Researcher: The site mixes an exposed tryptophan and small hydroxyl groups with flexible, positively charged side chains. How does an antibody cover the greasy parts while satisfying the polar ones?

The target is a Bacteroidota peptidoglycan/xylan/chitin deacetylase of the PgdA/CDA1 family: MAYFRPPGWVKRIFPEFIWSFPEETDSVFLTFDDGPIPEITPWVLDQLDFYGAKATFFCLGKNVEMHPEVFQMIKDRGHSVGNHSYSHIKGWGTDSLDYVHDIDLAESLITTNLFRPPYGRIKPSQVHVLKERYKFILWDVLSRDYSWTLSGKGCAKNVLNVVRPGSIIVFHDSKKAEKNLRYALPIVLEGLKAKGYKMKDIRL

The starting antibody Fv is: VH: EVQLVESGGGLVQPGGSLRLSCAASGFTFSSFAMSWVRQAPGKGLEWVANILDDGDTTYYLDSLKGRFTISRDNAKNSLYLQMNSLRAEDTAVYYCARLGVGEWDYFDPWGQGTLVTVSS VL: DIQMTQSPSSLSASVGDRVTITCRASQGIDGSVAWYQQKPGKAPKLLLYADFNLFSGVPSRFSGSGSGTDFTLTISSLQPEDFATYYCQQRPPESFTFGQGTKVEIK

Predicted structure:
Amino acid sequence: MAYFRPPGWVKRIFPEFIWSFPEETDSVFLTFDDGPIPEITPWVLDQLDFYGAKATFFCLGKNVEMHPEVFQMIKDRGHSVGNHSYSHIKGWGTDSLDYVHDIDLAESLITTNLFRPPYGRIKPSQVHVLKERYKFILWDVLSRDYSWTLSGKGCAKNVLNVVRPGSIIVFHDSKKAEKNLRYALPIVLEGLKAKGYKMKDIRL
Amino acid sequence: EVQLVESGGGLVQPGGSLRLSCAASGFTFSSFAMSWVRQAPGKGLEWVANILDDGDTTYYLDSLKGRFTISRDNAKNSLYLQMNSLRAEDTAVYYCARLGVGEWDYFDPWGQGTLVTVSS
Amino acid sequence: DIQMTQSPSSLSASVGDRVTITCRASQGIDGSVAWYQQKPGKAPKLLLYADFNLFSGVPSRFSGSGSGTDFTLTISSLQPEDFATYYCQQRPPESFTFGQGTKVEIK
Repeated sequence: MAYFRPPGWVKRIFPEFIWSFPEETDSVFLTFDDGPIPEITPWVLDQLDFYGAKATFFCLGKNVEMHPEVFQMIKDRGHSVGNHSYSHIKGWGTDSLDYVHDIDLAESLITTNLFRPPYGRIKPSQVHVLKERYKFILWDVLSRDYSWTLSGKGCAKNVLNVVRPGSIIVFHDSKKAEKNLRYALPIVLEGLKAKGYKMKDIRL
Repeated sequence: EVQLVESGGGLVQPGGSLRLSCAASGFTFSSFAMSWVRQAPGKGLEWVANILDDGDTTYYLDSLKGRFTISRDNAKNSLYLQMNSLRAEDTAVYYCARLGVGEWDYFDPWGQGTLVTVSS
Repeated sequence: DIQMTQSPSSLSASVGDRVTITCRASQGIDGSVAWYQQKPGKAPKLLLYADFNLFSGVPSRFSGSGSGTDFTLTISSLQPEDFATYYCQQRPPESFTFGQGTKVEIK
């Protein structure tokens, strides 16, 4: 399913998690995980510029280190950035000191108060350590652009069929997702514009 | 209840053709990629072909390209495999399978299979 | 295409034994493999998928590990219903490849 609604008890246990902006009436929030990547990320930036859209990029520290010029392009074009760990580390099954260390490595390269856990997986103890430094940005619409079993047409349809005011929408500016992203993103941007949505970056 | 039911297997001579069908129920067929996987008698599993949700994107085992064609009819919740120029080594049980979602591309569920025998 | 080689091809074990099956890819895989169980005359069943997640209804005695080229399925305490053939499967960009299978038999 492209649409995600957490159970009420999850929201009560993790009040720090932001899944959507339900007070919004006419805006949606595009987000891109796992960049910056040469060629792919600049292409995304060009698409956003064409539609007058702003977005939030949850970058991997390792990619920022390898491609600092592409990371700077994201900021120069007026988009927000977030921390997506250094190595794409999963919180579940990982020692919490190692988890926090990976996030600290990324923090040295990415100045932000926005964090998105890789795989959406983080333990309550890890949240407790990190919540003073970060707002935790999850999502309610997942494009699945990384899927080898969903078409780019399917990715676009899944987003446009479920999106609503305040939605946080996830794409990936990554090699794995490139084929579906290049097909789906222009369709989604045109469809969001046709529905009358403003496309904003996340600022908290 | 999610179900996949294959049909169309049987005995065919070398060089012949056969069309397999798979009827799907219990899920939104048009939202999922579908696959054929075969198993020769006493042998392991061999992936044959995939077709994505759009009905247009297909992938084949290299050795079968040009002989086998996967297709689907989303209005009829049906998956097909057209097999041409059949050979003895194509003798197998053919399974219809649904591909899983997301980054976890796996097969679930599987049909019961239909036997294809290619023999003089 | 990536080739998947399982070892052993077969093994004999007793109820309660710890059983380990390995799957080796011909080149490095980004991610993990899926594992299936097949009983005679039946279709395969999914056991484990990406990042060693147990499929719904699969007992916790099944677990997976590995990365790169080497992946392992472990049954911590073999039960009578676990005598079957086990297959690994990789998720490549353009094709799907199974290992040749490992038959687990009662000793």

Modeller: Every structure and binding outcome here is computed, not measured. Numbering runs sequentially along each chain. H: and L: mark the antibody's heavy and light chains, and unprefixed residues belong to the target.

Researcher: The first round puts asparagine in place of H:Ser31, tyrosine in place of H:Phe32 and glycine in place of H:Trp104. What happens?

Modeller: H:Ser31 and H:Phe32 sit in CDR-H1, the serine grazing Leu150 and the phenylalanine making no stable contact. H:Trp104, in CDR-H3, brushes Arg121. Predicted binding is essentially unchanged. The asparagine only skims Leu150 and Lys157, and the other two engage nothing, so little seems gained or lost.

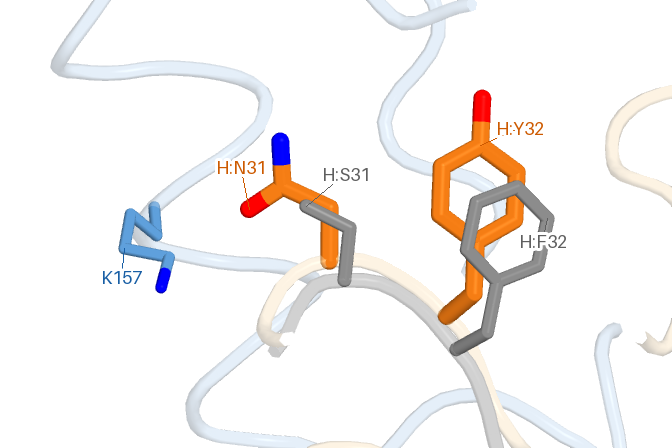
Asparagine in place of H:Ser31 and tyrosine in place of H:Phe32 with Lys157, old side chains gray, new ones orange and target residues blue. These views use one predicted model apiece and draw its polar contacts as dashes; the text counts only contacts that most of the models share.

Researcher: What about tyrosine in place of both H:Phe32 and H:Asp54?

Modeller: H:Asp54, in CDR-H2, rests against Ser151. The variant scores far below the incumbent, still the starting design, and has no reliable pose. Since H:Tyr32 was just tolerated, I suspect the ring at H:54 is hard to accommodate in this version of the antibody.

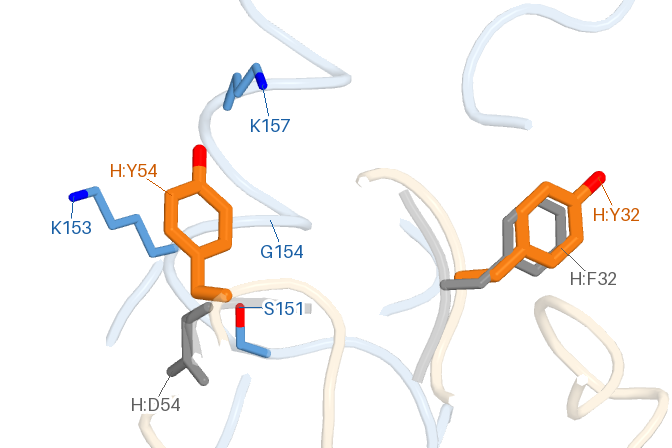
Tyrosine in place of H:Asp54 and H:Phe32, with Ser151, Lys153, Gly154 and Lys157.

Researcher: And proline in place of H:Leu99, with isoleucine in place of H:Val101?

Modeller: These CDR-H3 residues lie against Thr149 and Arg144, respectively. The pair is predicted to be neutral. Both replacements keep those partners, although H:Asp105 loses its packing and hydrogen bond with Thr149. The incumbent stays.

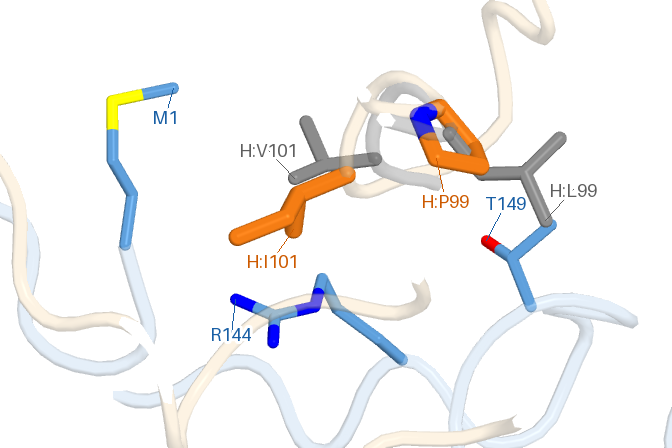
Isoleucine in place of H:Val101 and proline in place of H:Leu99, with Met1, Arg144 and Thr149.

Researcher: Next is methionine in place of H:Ser31 and L:Pro93, plus glutamine in place of H:Tyr59.

Modeller: H:Ser31 grazes Leu150, H:Tyr59 in CDR-H2 grazes Lys179, and L:Pro93 in CDR-L3 packs against Trp148. Predicted affinity falls sharply. No dependable complex emerges, so I cannot single out a mutation.

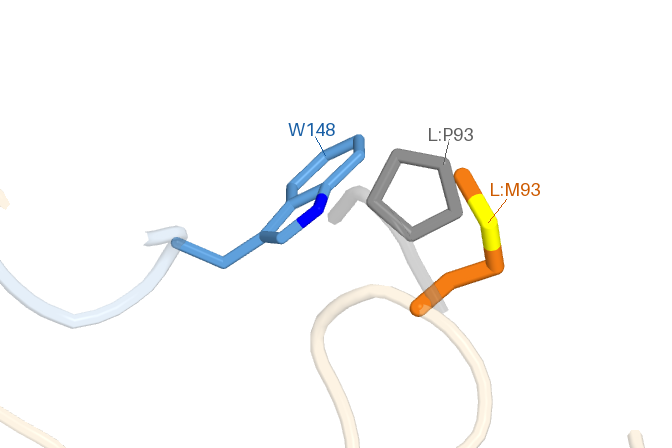
Methionine in place of L:Pro93, with Trp148.

Researcher: How about valine in place of H:Leu52, glutamate in place of H:Asp53, serine in place of L:Asn53 and leucine in place of L:Pro93?

Modeller: In CDR-H2, H:Leu52 covers Thr149 and Ser151, while H:Asp53 hydrogen-bonds to Ser151's backbone and side chain. L:Asn53, in CDR-L2, has no regular partner, and L:Pro93 meets Trp148. The modelled interface deteriorates badly, leaving the pose uncertain. Glutamate's extra carbon might misplace the Ser151 bonds, but it is one of four suspects.

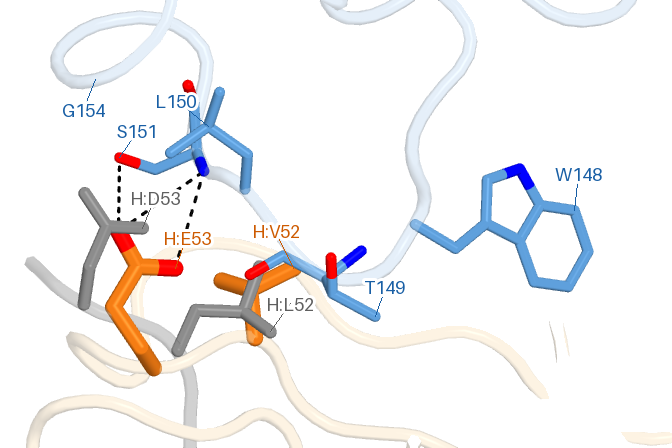
Glutamate in place of H:Asp53 and valine in place of H:Leu52, with the target from Trp148 to Ser151 and Gly154.

Researcher: What of histidine in place of H:Leu99, alanine in place of H:Gly100, phenylalanine in place of H:Val101 and threonine in place of L:Arg91?

Modeller: H:Leu99 contacts Thr149, H:Val101 contacts Arg144, and the glycine between them is free. L:Arg91, in CDR-L3, leans on Trp148 near the like-charged Lys176. The set is predicted to be strongly deleterious, with no trustworthy pose. Crowding in CDR-H3 could outweigh any relief of repulsion.

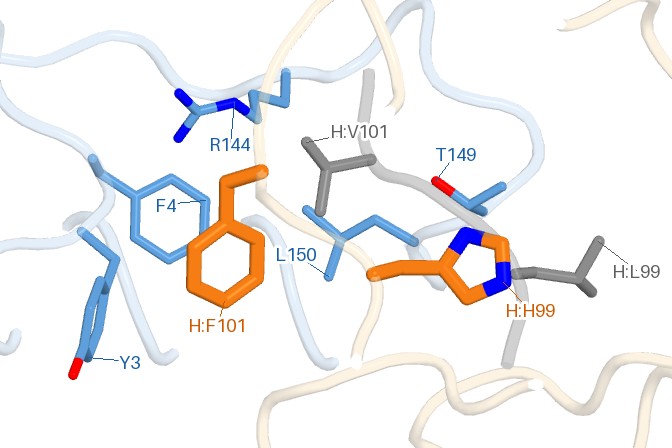
Phenylalanine in place of H:Val101 and histidine in place of H:Leu99, with Tyr3, Phe4, Arg144, Thr149 and Leu150.

Researcher: Now take asparagine in place of H:Ser31, tyrosine in place of H:Phe32, glycine in place of H:Trp104 and isoleucine in place of H:Leu99.

Modeller: Of the old residues, only H:Leu99 makes a firm contact, with Thr149. Predicted binding is improved, and all four mutations enter the incumbent. H:Ile99 keeps Thr149, and H:Asn31 now hydrogen-bonds to Lys157, whose amine suits an amide oxygen. Only the isoleucine distinguishes this from round one, so it tips the balance in this combination, perhaps by subtly reseating the loops.

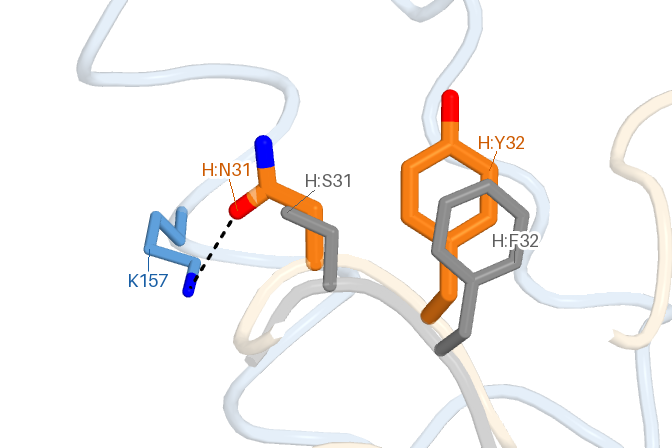
Asparagine in place of H:Ser31 and tyrosine in place of H:Phe32, with Lys157.

Researcher: What follows from tryptophan in place of H:Asn31 and H:Tyr59, with tyrosine in place of H:Asp54?

Modeller: H:Asn31 bonds to Lys157, H:Tyr59 now packs against Trp148, and H:Asp54 touches Ser151. This scores far below the incumbent and yields no convincing pose. Three enlarged side chains may be too much together, and tryptophan lacks the oxygen that accepts the lysine's bond.

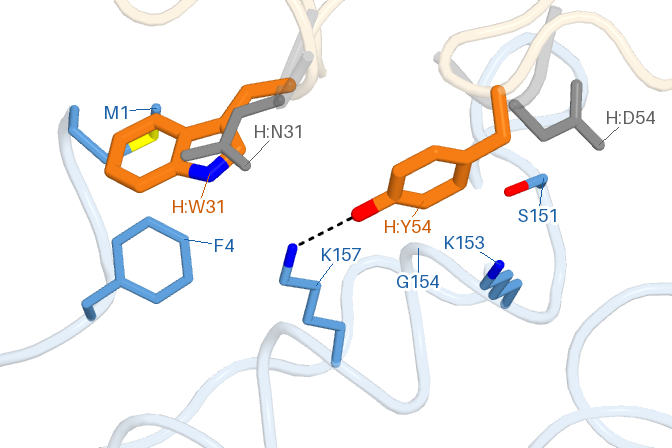
Tyrosine in place of H:Asp54 and tryptophan in place of H:Asn31, with Met1, Phe4, Ser151, Lys153, Gly154 and Lys157.

Researcher: And asparagine in place of H:Leu52, with glutamine in place of L:Phe96?

Modeller: H:Leu52 contacts Thr149, and L:Phe96, in CDR-L3, covers both Trp148 and Thr149. Predicted affinity rises, and both mutations are kept. H:Asn52 retains Thr149, while L:Gln96 only brushes Trp148. H:Ala33 and H:Asn50 now pack against Trp148, and H:Asp53 gains a backbone-to-backbone hydrogen bond with Thr149. H:Ile99 loses its Thr149 contact, H:Asp105 its bond there, and H:Asp54 its packing on Ser151. Trimming two hydrophobic side chains apparently lets the target loop settle against the heavy chain.

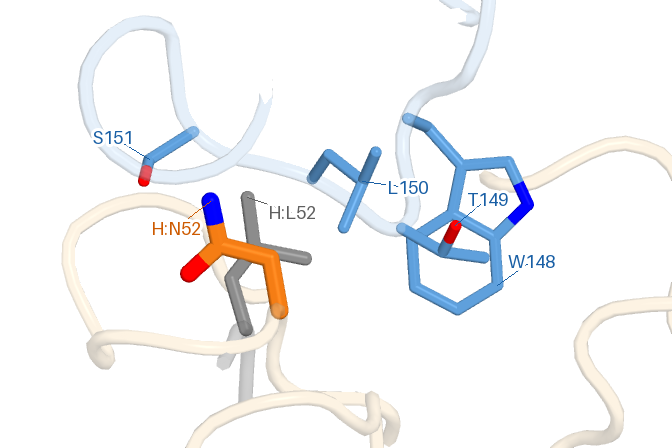
Asparagine in place of H:Leu52, with Trp148, Thr149, Leu150 and Ser151.

Researcher: Consider histidine in place of H:Asp53, glutamate in place of H:Asp105, and serine in place of H:Asp54 and L:Pro93.

Modeller: H:Asp53 grips Thr149 through Ser151, and H:Asp54 hydrogen-bonds to Ser151. H:Asp105 and L:Pro93 flank Trp148, the aspartate also bonding to it. Predicted binding is greatly reduced. The histidine preserves the hydrogen bonds at H:53, and L:Ser93 trades packing for a backbone bond to Trp148. However, H:Ser54, H:Glu105 and the unmutated H:Asn31 all lose their bonds, and those losses probably add up.

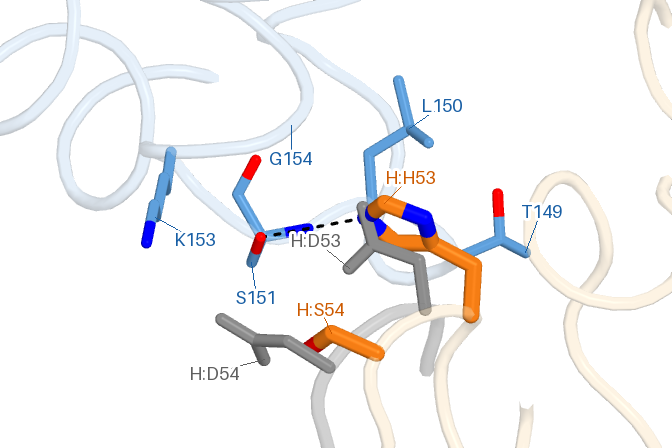
Histidine in place of H:Asp53 and serine in place of H:Asp54, with Thr149, Leu150, Ser151, Lys153 and Gly154.

Researcher: What about serine in place of H:Asp54 and H:Val101, isoleucine in place of H:Tyr59 and tyrosine in place of L:Arg91?

Modeller: H:Asp54 bonds to Ser151, H:Val101 now lies on Met1, H:Tyr59 meets Trp148, and L:Arg91 has no lasting contact. The variant scores below the incumbent. H:Ile59 still reaches Trp148, but both serines merely graze the target and L:Tyr91 finds no partner. The salt bridge from H:Glu103 to Arg121 disappears, as does H:Asp105's packing on Trp148, suggesting a looser CDR-H3.

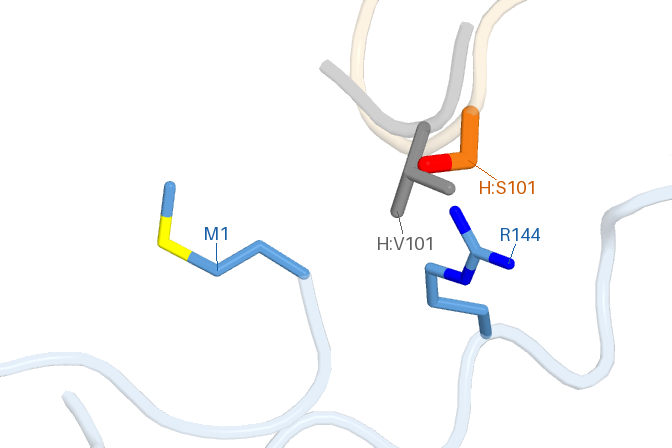
Serine in place of H:Val101, with Met1 and Arg144.

Researcher: Then comes tyrosine in place of H:Asp54, with valine in place of H:Ile99 and L:Pro93.

Modeller: The aspartate bonds to Ser151, and the other two pack against Trp148. The modelled interface improves, making this the incumbent. Both valines keep Trp148. H:Tyr54 lies across Lys153 and Gly154 and hydrogen-bonds to Lys157. Glycine leaves room on the helix for a ring, and the hydroxyl can reach the amine. This tyrosine appeared in two earlier setbacks, so its value likely depends on its surroundings, perhaps the reseated loop or the valines.

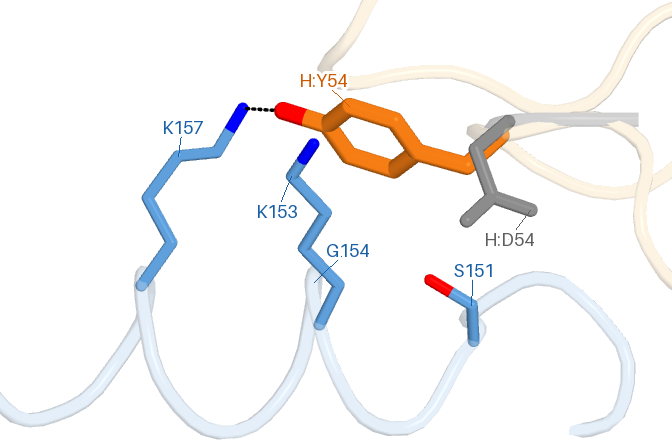
Tyrosine in place of H:Asp54, with Ser151, Lys153, Gly154 and Lys157.

Researcher: How does asparagine in place of H:Asp53 fare, with serine in place of L:Asp30 and isoleucine in place of L:Val93?

Modeller: H:Asp53 holds Thr149 through Ser151, L:Val93 touches Trp148, and L:Asp30, in CDR-L1, has no stable partner. Predicted affinity falls steeply, and the pose is unresolved. Removing two negative charges near a basic surface may matter, though no contacts are available to confirm it.

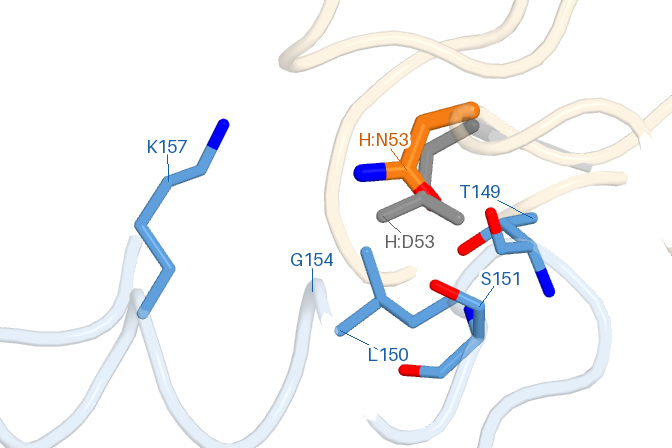
Asparagine in place of H:Asp53, overlaid on the incumbent's pose, with Thr149, Leu150, Ser151, Gly154 and Lys157.

Researcher: And asparagine in place of H:Tyr54, with leucine in place of L:Asp30?

Modeller: The tyrosine spans Lys153, Gly154 and Lys157, while the aspartate is unengaged. The pair is predicted to be deleterious. H:Asn54 bonds to Ser151 but leaves the helix uncovered, and L:Leu30 contacts nothing. Losing the ring is the likelier cause, although the charge also changes.

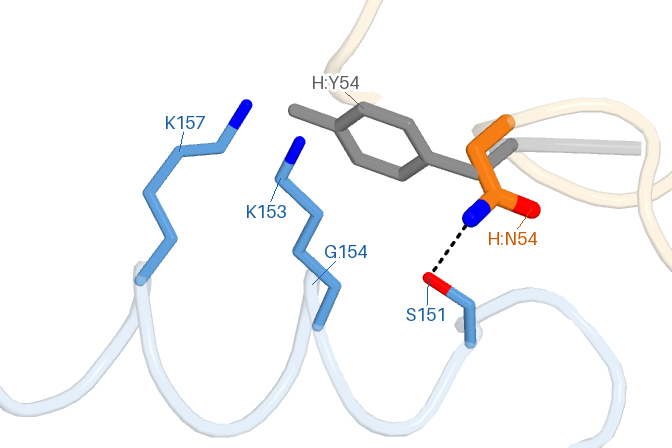
Asparagine in place of H:Tyr54, with Ser151, Lys153, Gly154 and Lys157.

Researcher: What about glutamine in place of H:Asp53, asparagine in place of H:Tyr54 and tyrosine in place of L:Asp30?

Modeller: The heavy-chain pair holds the loop and adjoining helix, while L:Asp30 remains free. Predicted binding is much reduced, without a credible pose. Disturbing both neighboring anchors plausibly costs more than changing one.

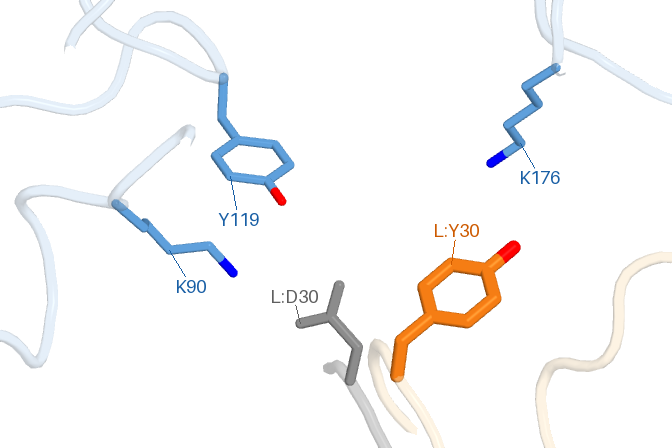
Tyrosine in place of L:Asp30, overlaid on the incumbent's pose, with Lys90, Tyr119 and Lys176.

Researcher: Which design comes out best?

Modeller: The one from round twelve, which scores far above the start and has a confidently predicted interface. It carries H:Asn31, H:Tyr32, H:Asn52, H:Tyr54, H:Val99, H:Gly104, L:Val93 and L:Gln96.

Its sequences are: VH: EVQLVESGGGLVQPGGSLRLSCAASGFTFSNYAMSWVRQAPGKGLEWVANINDYGDTTYYLDSLKGRFTISRDNAKNSLYLQMNSLRAEDTAVYYCARVGVGEGDYFDPWGQGTLVTVSS VL: DIQMTQSPSSLSASVGDRVTITCRASQGIDGSVAWYQQKPGKAPKLLLYADFNLFSGVPSRFSGSGSGTDFTLTISSLQPEDFATYYCQQRPVESQTFGQGTKVEIK

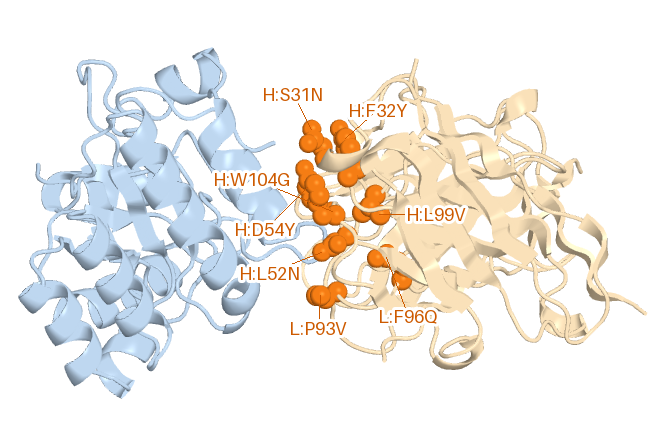
The final complex, with the target pale blue, the antibody pale orange and side chains that differ from the start as orange spheres.

Researcher: So what does this target want from a binder?

Modeller: The predictions favor enclosing Trp148 with compact H:Ala33, H:Asn50, H:Val99 and L:Val93, backed by H:Tyr59 and a hydrogen bond from H:Asp105. The smaller, polar pair H:Asn52 and L:Gln96 appears to let the loop seat, with H:Asp53 bonding to Thr149 and Ser151.

Once that seat is in place, they favor tyrosine at H:54 over Lys153 and Gly154. The basic rim takes oxygen-bearing partners: H:Ser30, H:Asn31 and H:Tyr54 for Lys157, H:Thr57 for Lys179, and L:Asp51 for a salt bridge with Arg121.

They argue against shortening H:Tyr54, adding several bulky side chains at once, or replacing H:Asp53. Every variant lacking that aspartate scores far below its incumbent, though each carries other mutations too.